Client: The target is a DUF190 domain-containing protein: MTHHPASALRVMILLSENDTWHHKPLYSEVVHRARAAGLAGASVFRGIEGFGASALVHTSRILSLSEDLPIVVVIVDSESKVRAFLPELDEILSDAVVLVDPVEFIRYQTEPHR

The starting minibinder is: SRPVIYEEDGKKVLEQDLSAGIRMKIIKDRDKDGEPIYKLILYFPDGSVLVFEQKEDEIIKFN

Structure prediction before any mutation:
């Protein structure tokens, strides 16, 4: 296992499926801007379930029981690219939860037979 | 922190403690048609939980 303590960050952006930017889904605009900023890629996770008394509070406007399903956009890239990208989000995000965590880039080939 | 990879109910799971006291699980599963699907679960410090899914066409790779 080769260990490189690269300065990589993972950004997790919690949005509502029904949030829009100029009549387009907000999550699509986030992905568009990530591509324009030269990031490696983006993963979109769609909310299907939520429970607990504070779930609504932690996601600001995302409701687990309504048609406003939560979305998480996940981006992983070098710290420099991520830090250059984050200000782009200031223009289009208003009251959203953004989680930024340092990550260690380790590649494992232990996947199940694929 | 460092992710932990293990198997639960025949499914590969990645678990990791994140910032702000949030715990994350990513579970590789298959949908009813047998296609790969990933579940993301966020556990918040107050005990609330959000569950997300990712379909293959929502993985976007840039150049």
């Amino acid at each position: 296992m080769t260990h490189h303590p690269a300065s990589a960050l993972r950004v997790m952006i919690l949005l509502s499926e029904n949030d829009t930017w100029h009549h387009k889904p907000l999550y699509s605009e986030v992905v568009h801007r990530a591509r324009a900023a030269g990031l490696a890629g983006a993963s979109v996770f769609r909310g299907i379930e939520g429970f607990g008394a504070s779930a609504l509070v932690h996601t600001s406007r995302i409701l687990s029981l309504s048609e406003d399903l939560p979305i998480v956009v996940v981006i992983v890239d070098s710290e420099s690219k991520v830090r250059a990208f984050l200000p782009e989000l200031d223009e289009i995000l208003s009251d959203a939860v953004v989680l930024v965590d340092p990550v260690e880039f380790i590649r494992y080939q232990t996947e199940p037979h694929r | 922190s460092r992710p932990v990879i293990y198997e639960e109910d025949g499914k590969k799971v990645l678990e990791q403690d994140l910032s702000a006291g949030i715990r994350m699980k990513i579970i590789k599963d298959r949908d009813k048609d047998g296609e790969p699907i990933y579940k993301l679960i966020l556990y918040f410090p107050d005990g609330s939980v959000l569950v997300f899914e990712q379909k293959e066409d929502e993985i976007i790779k840039f150049n």

Consultant: All structures and binding effects here are computed, not measured.

Client: What does swapping the binder's S to L at position 19 do?

Consultant: It is predicted to be tolerated, with no gain, so the parent sequence stays. Serine hydrogen-bonds to target D101, whereas leucine only grazes D101 and V100, suggesting that this bonding is dispensable.

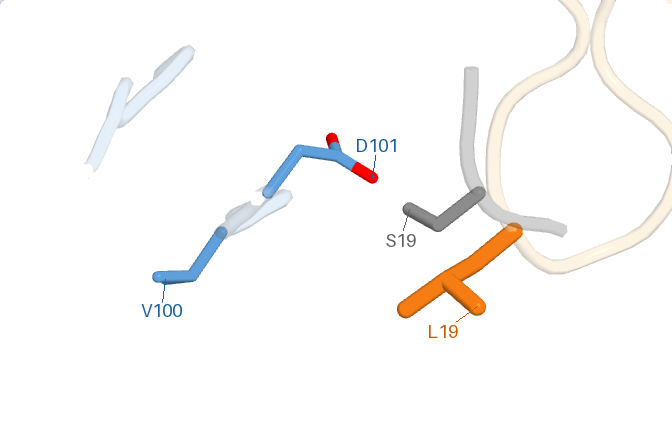
S to L at position 19 beside target V100 and D101, with the old side chain gray, the new one orange and target residues blue. Dashes in these pictures mark polar contacts in a single prediction; only those that persist from model to model count as bonds in the text.

Client: What about L to A at position 40 with E to L at position 53?

Consultant: The pair comes out behind in the prediction. Binder L40 rests against target M12, F45 and V72, while binder E53 touches target I48 and pairs backbones with R46. The variant has no reliable placement, and neither swap can be blamed alone.

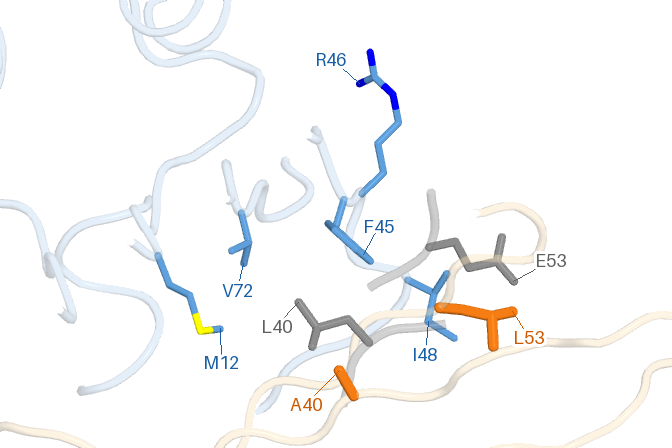
L to A at position 40 and E to L at position 53, with target M12, F45, R46, I48 and V72.

Client: And L to W at position 40 with Q to K at position 54?

Consultant: Together they are predicted to be damaging. Binder Q54 hydrogen-bonds to target S43 and lies against V44 and F45; the new contacts are uncertain. Tryptophan might crowd leucine's hydrophobic site, but this round cannot separate the swaps.

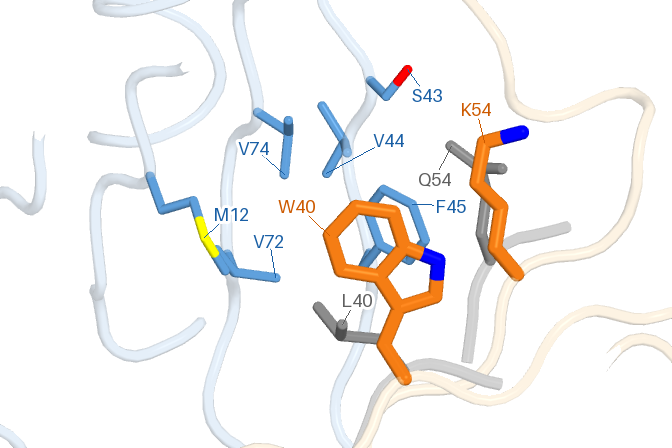
L to W at position 40 and Q to K at position 54, with target M12, S43, V44, F45 and V72.

Client: How does I to M at position 60 fare?

Consultant: It comes out level and is not kept. This loop residue retains its backbone hydrogen bond to target A42 and adds contact with V31, without evident benefit.

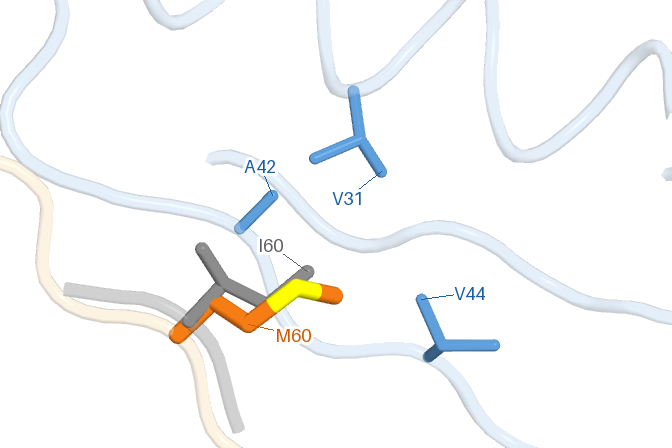
I to M at position 60, with target V31, A42 and V44.

Client: V to T at position 49?

Consultant: The prediction is neutral, so valine stays. Threonine loses the packing against target F51 but preserves the backbone hydrogen bond to it, which may matter more.

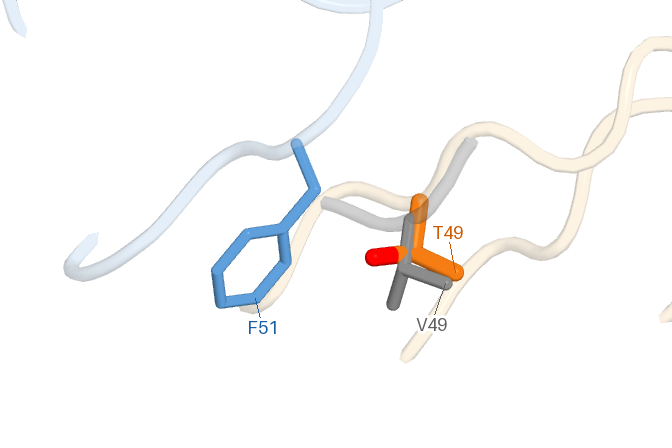
V to T at position 49, with target F51.

Client: What happens with E to I at position 58?

Consultant: It is predicted to be tolerated, though not adopted. The binder's loop gives up a salt bridge to target R46 and a backbone bond to V44, leaving isoleucine brushing A42 and S43. Neither lost link appears essential.

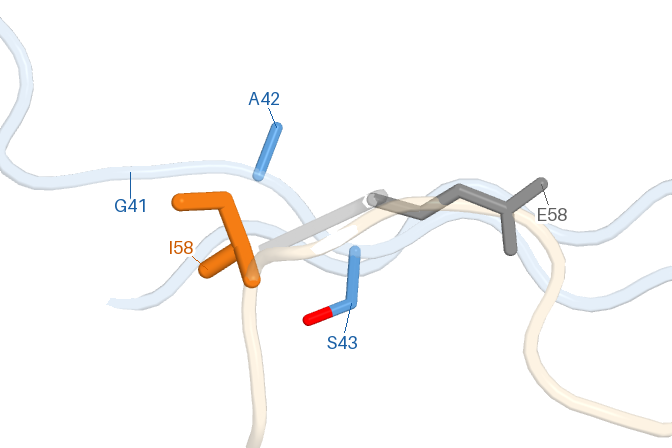
E to I at position 58, with the old binder overlaid on the new pose near target G41, A42 and S43.

Client: And L to V at position 40, alone?

Consultant: That falls behind in the prediction. No dependable pose emerges, but the shorter, beta-branched valine plausibly cannot reach across target M12, F45 and V72 as leucine does.

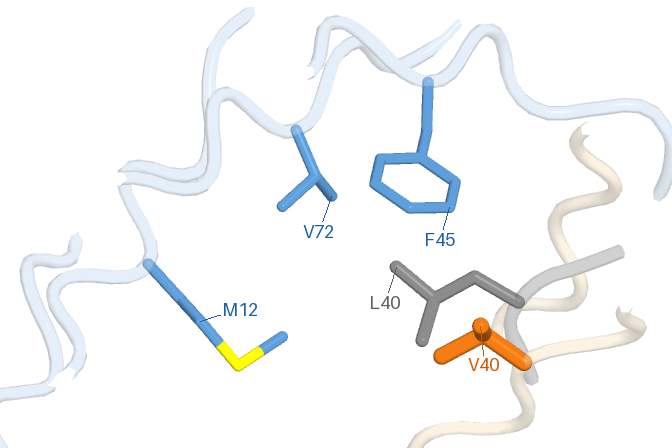
L to V at position 40, with target M12, F45 and V72.

Client: S to Y at position 48?

Consultant: The prediction hardly moves, so serine remains. Serine touches target G52, while tyrosine spreads over G50 through S54 and L63. Elsewhere, binder Q54 loses its hydrogen bond to target S43. Wider contact need not mean a better design.

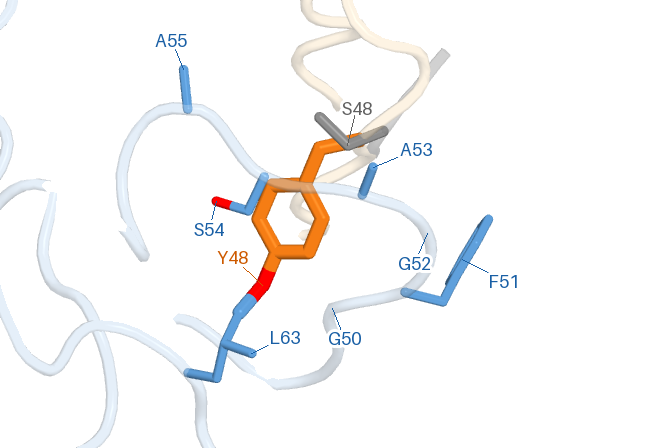
S to Y at position 48, with target G50 through A55 and L63.

Client: What does D to L at position 46 change?

Consultant: Little in the prediction, and the parent sequence stands. Both loop residues merely skim target S54, leucine also A55, so their chemistry probably counts for little here.

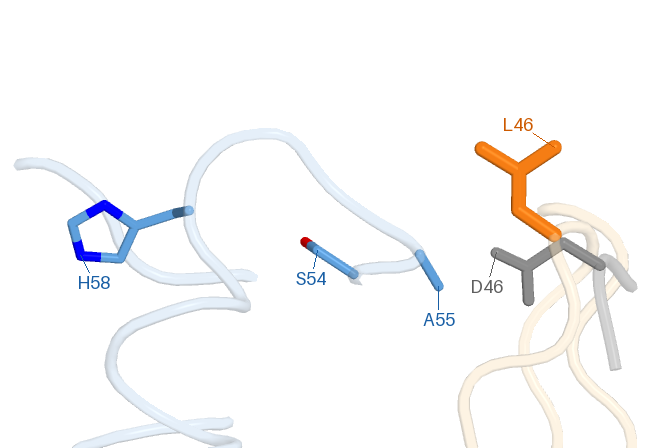
D to L at position 46, with target S54, A55 and H58.

Client: How about S to F at position 48?

Consultant: It is predicted to be tolerated but is not retained. The ring adds target F51 to the existing G52 contact, while binder L40 loses target V72. Neither aromatic improves on serine.

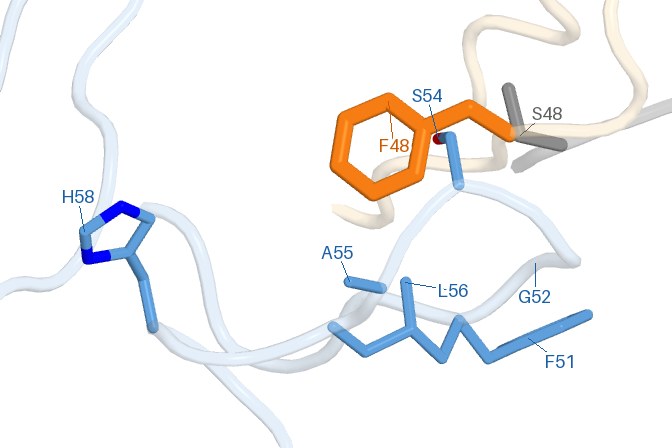
S to F at position 48, with target F51, G52 and S54.

Client: Q to R at position 54?

Consultant: This comes out ahead in the prediction and enters the parent sequence. Arginine lies along target S43, V44 and F45 without glutamine's hydrogen bond to S43, and binder S19 loses a hydrogen bond to target D101. The longer side chain may cover this strand better, though the contacts don't clearly explain the gain.

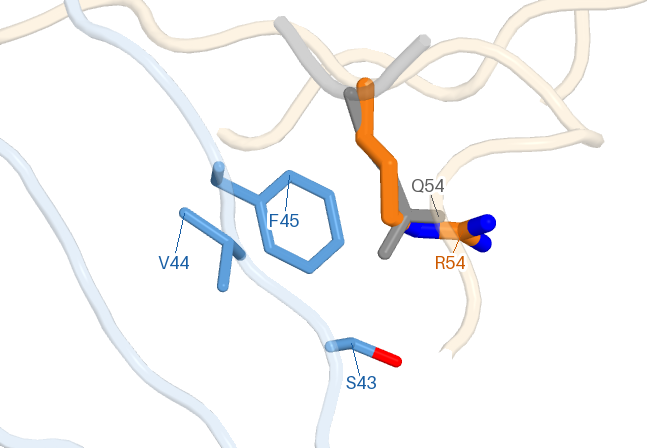
Q to R at position 54, with target S43, V44 and F45.

Client: What about L to Y at position 42?

Consultant: It is predicted to be severely damaging. Leucine sits against target L14, and the variant cannot be placed with confidence. A bulky ring with a polar hydroxyl may fit this hydrophobic spot poorly.

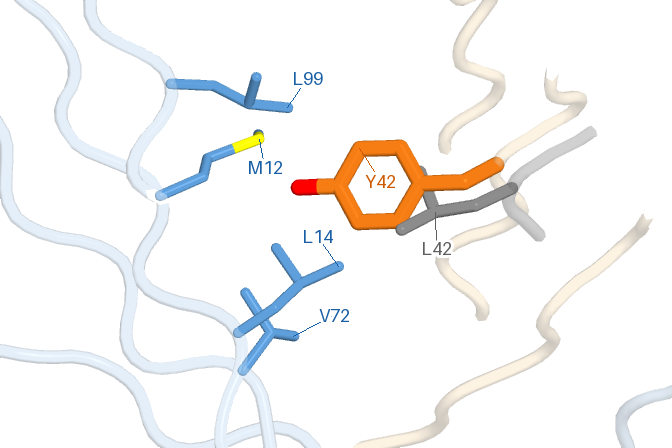
L to Y at position 42, with target M12, L14, V72 and L99.

Client: And F to W at position 44?

Consultant: That swap is predicted to be advantageous and carries forward. Tryptophan keeps phenylalanine's contact with target L14 and also reaches S54, suggesting room for a larger ring.

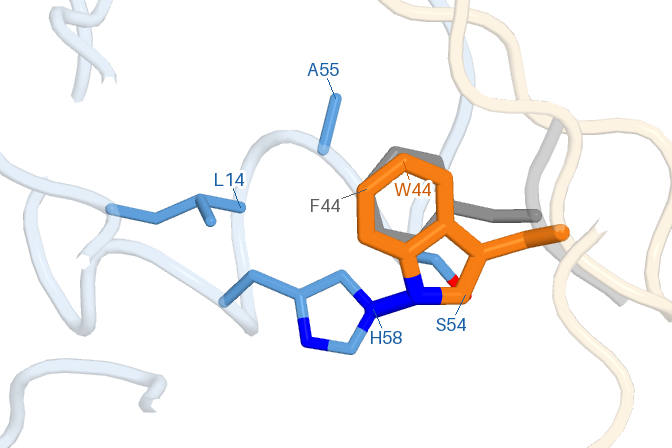
F to W at position 44, with target L14, S54, A55 and H58.

Client: L to M at position 40?

Consultant: Methionine comes out ahead in the prediction and is kept. In the current parent sequence, leucine packs only against target F45; methionine engages M12, F45 and V72. Its flexible length probably supplies reach that alanine and valine lack, without tryptophan's rigid bulk.

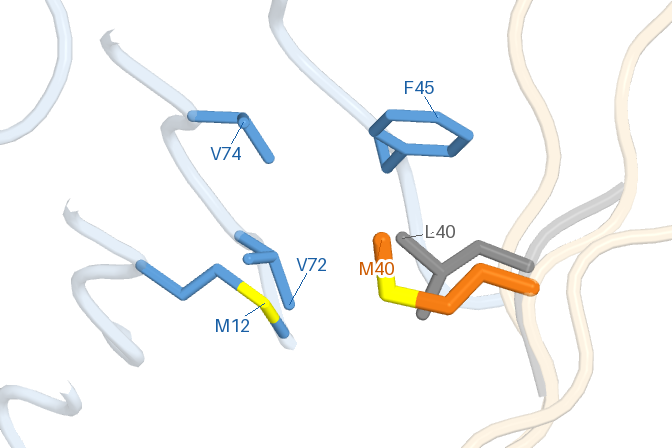
L to M at position 40, with target M12, F45, V72 and V74.

Client: How does F to E at position 62 do?

Consultant: The prediction puts it behind. Phenylalanine nestles among target V31, A34, R35 and L39 through A42, with a backbone bond to A40. Glutamate instead hydrogen-bonds to target H32 and forms a salt bridge with R35, while binder I60 loses its backbone bond to target A42. The polar links apparently cannot replace the ring's anchoring.

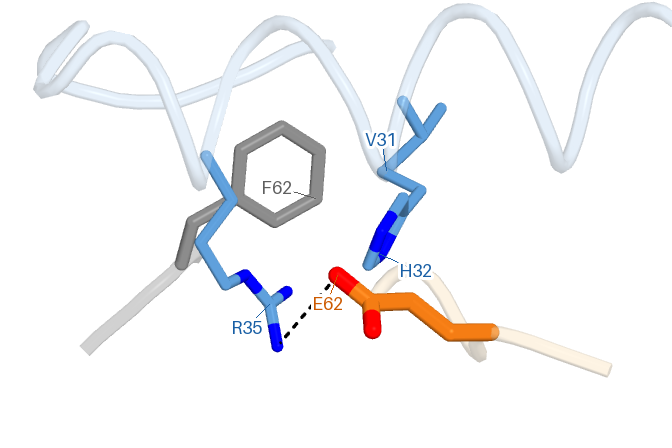
F to E at position 62, with the old binder overlaid on the new pose near target V31, H32 and R35.

Client: What of Y to I at position 38 with L to Q at position 50?

Consultant: This round is predicted to be advantageous, and both swaps join the parent sequence. Isoleucine touches target F45, as tyrosine does. Glutamine trades leucine's packing against target A55 and P70 for glancing contacts in the same area. The contacts don't explain the gain, and neither swap can be credited separately.

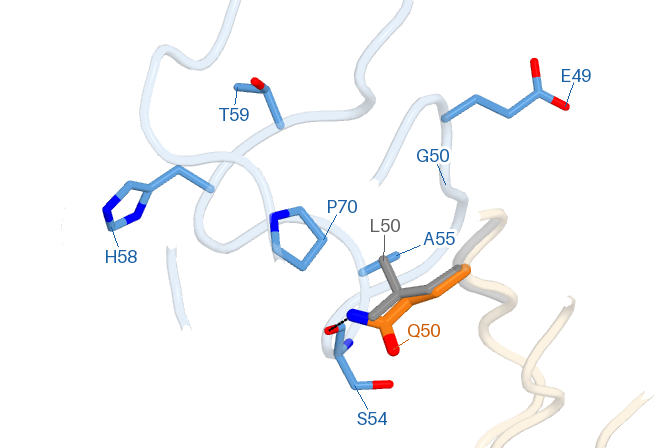
L to Q at position 50, with target E49, G50, S54, A55 and P70.

Client: And I to H at position 60 with F to I at position 62?

Consultant: They come out behind in the prediction and are dropped. Both backbone bonds survive, and histidine gains target V31, but isoleucine at binder position 62 misses target V31 and A34, which phenylalanine reaches. Losing the ring may be the cost, although histidine could contribute.

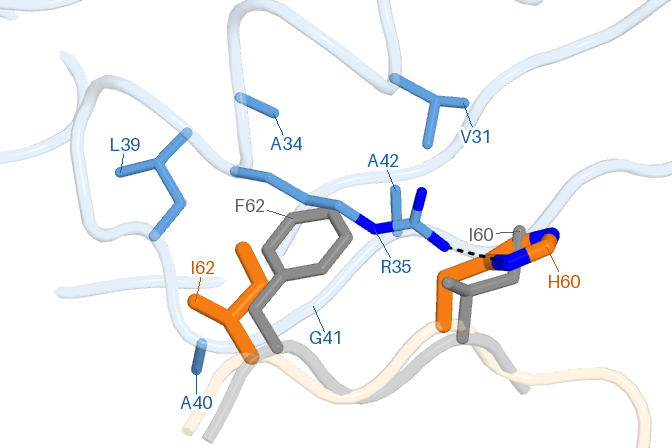
I to H at position 60 and F to I at position 62, with target V31, A34, R35 and L39 through A42.

Client: Which design is best overall?

Consultant: The one carrying I38, M40, W44, Q50 and R54. It comes out far ahead of the start in the prediction, with a confidently modelled interface.

Its sequence is: SRPVIYEEDGKKVLEQDLSAGIRMKIIKDRDKDGEPIIKMILYWPDGSVQVFERKEDEIIKFN

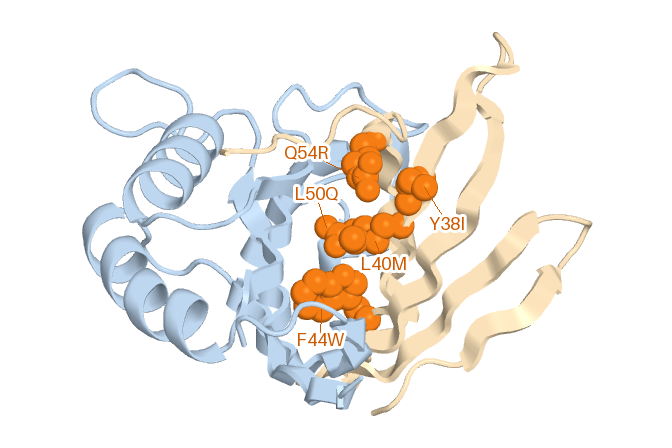
The final complex, with the target pale blue, the binder pale orange and side chains that differ from the start as orange spheres.

Client: So what does this target want from a binder?

Consultant: The predictions favor backbone pairing supported by hydrophobic packing. Binder V49, V51 and E53 pair with the target stretch from R46 to F51, while binder I60 and F62 bond to the backbone of target A42 and A40. Binder F52, never varied, covers target F45 through G47 and P70 through V72.

For binder side chains, they favor flexible methionine at 40, leucine over tyrosine at 42, a large tryptophan ring at 44, long arginine at 54 and aromatic phenylalanine at 62, with I38 and Q50 supported only as a pair. They argue against shortening position 40, putting a bulky polar ring at 42 or placing an acid at 62. The swaps tried at 19, 46, 48, 49 and 58, and methionine at 60, make little predicted difference.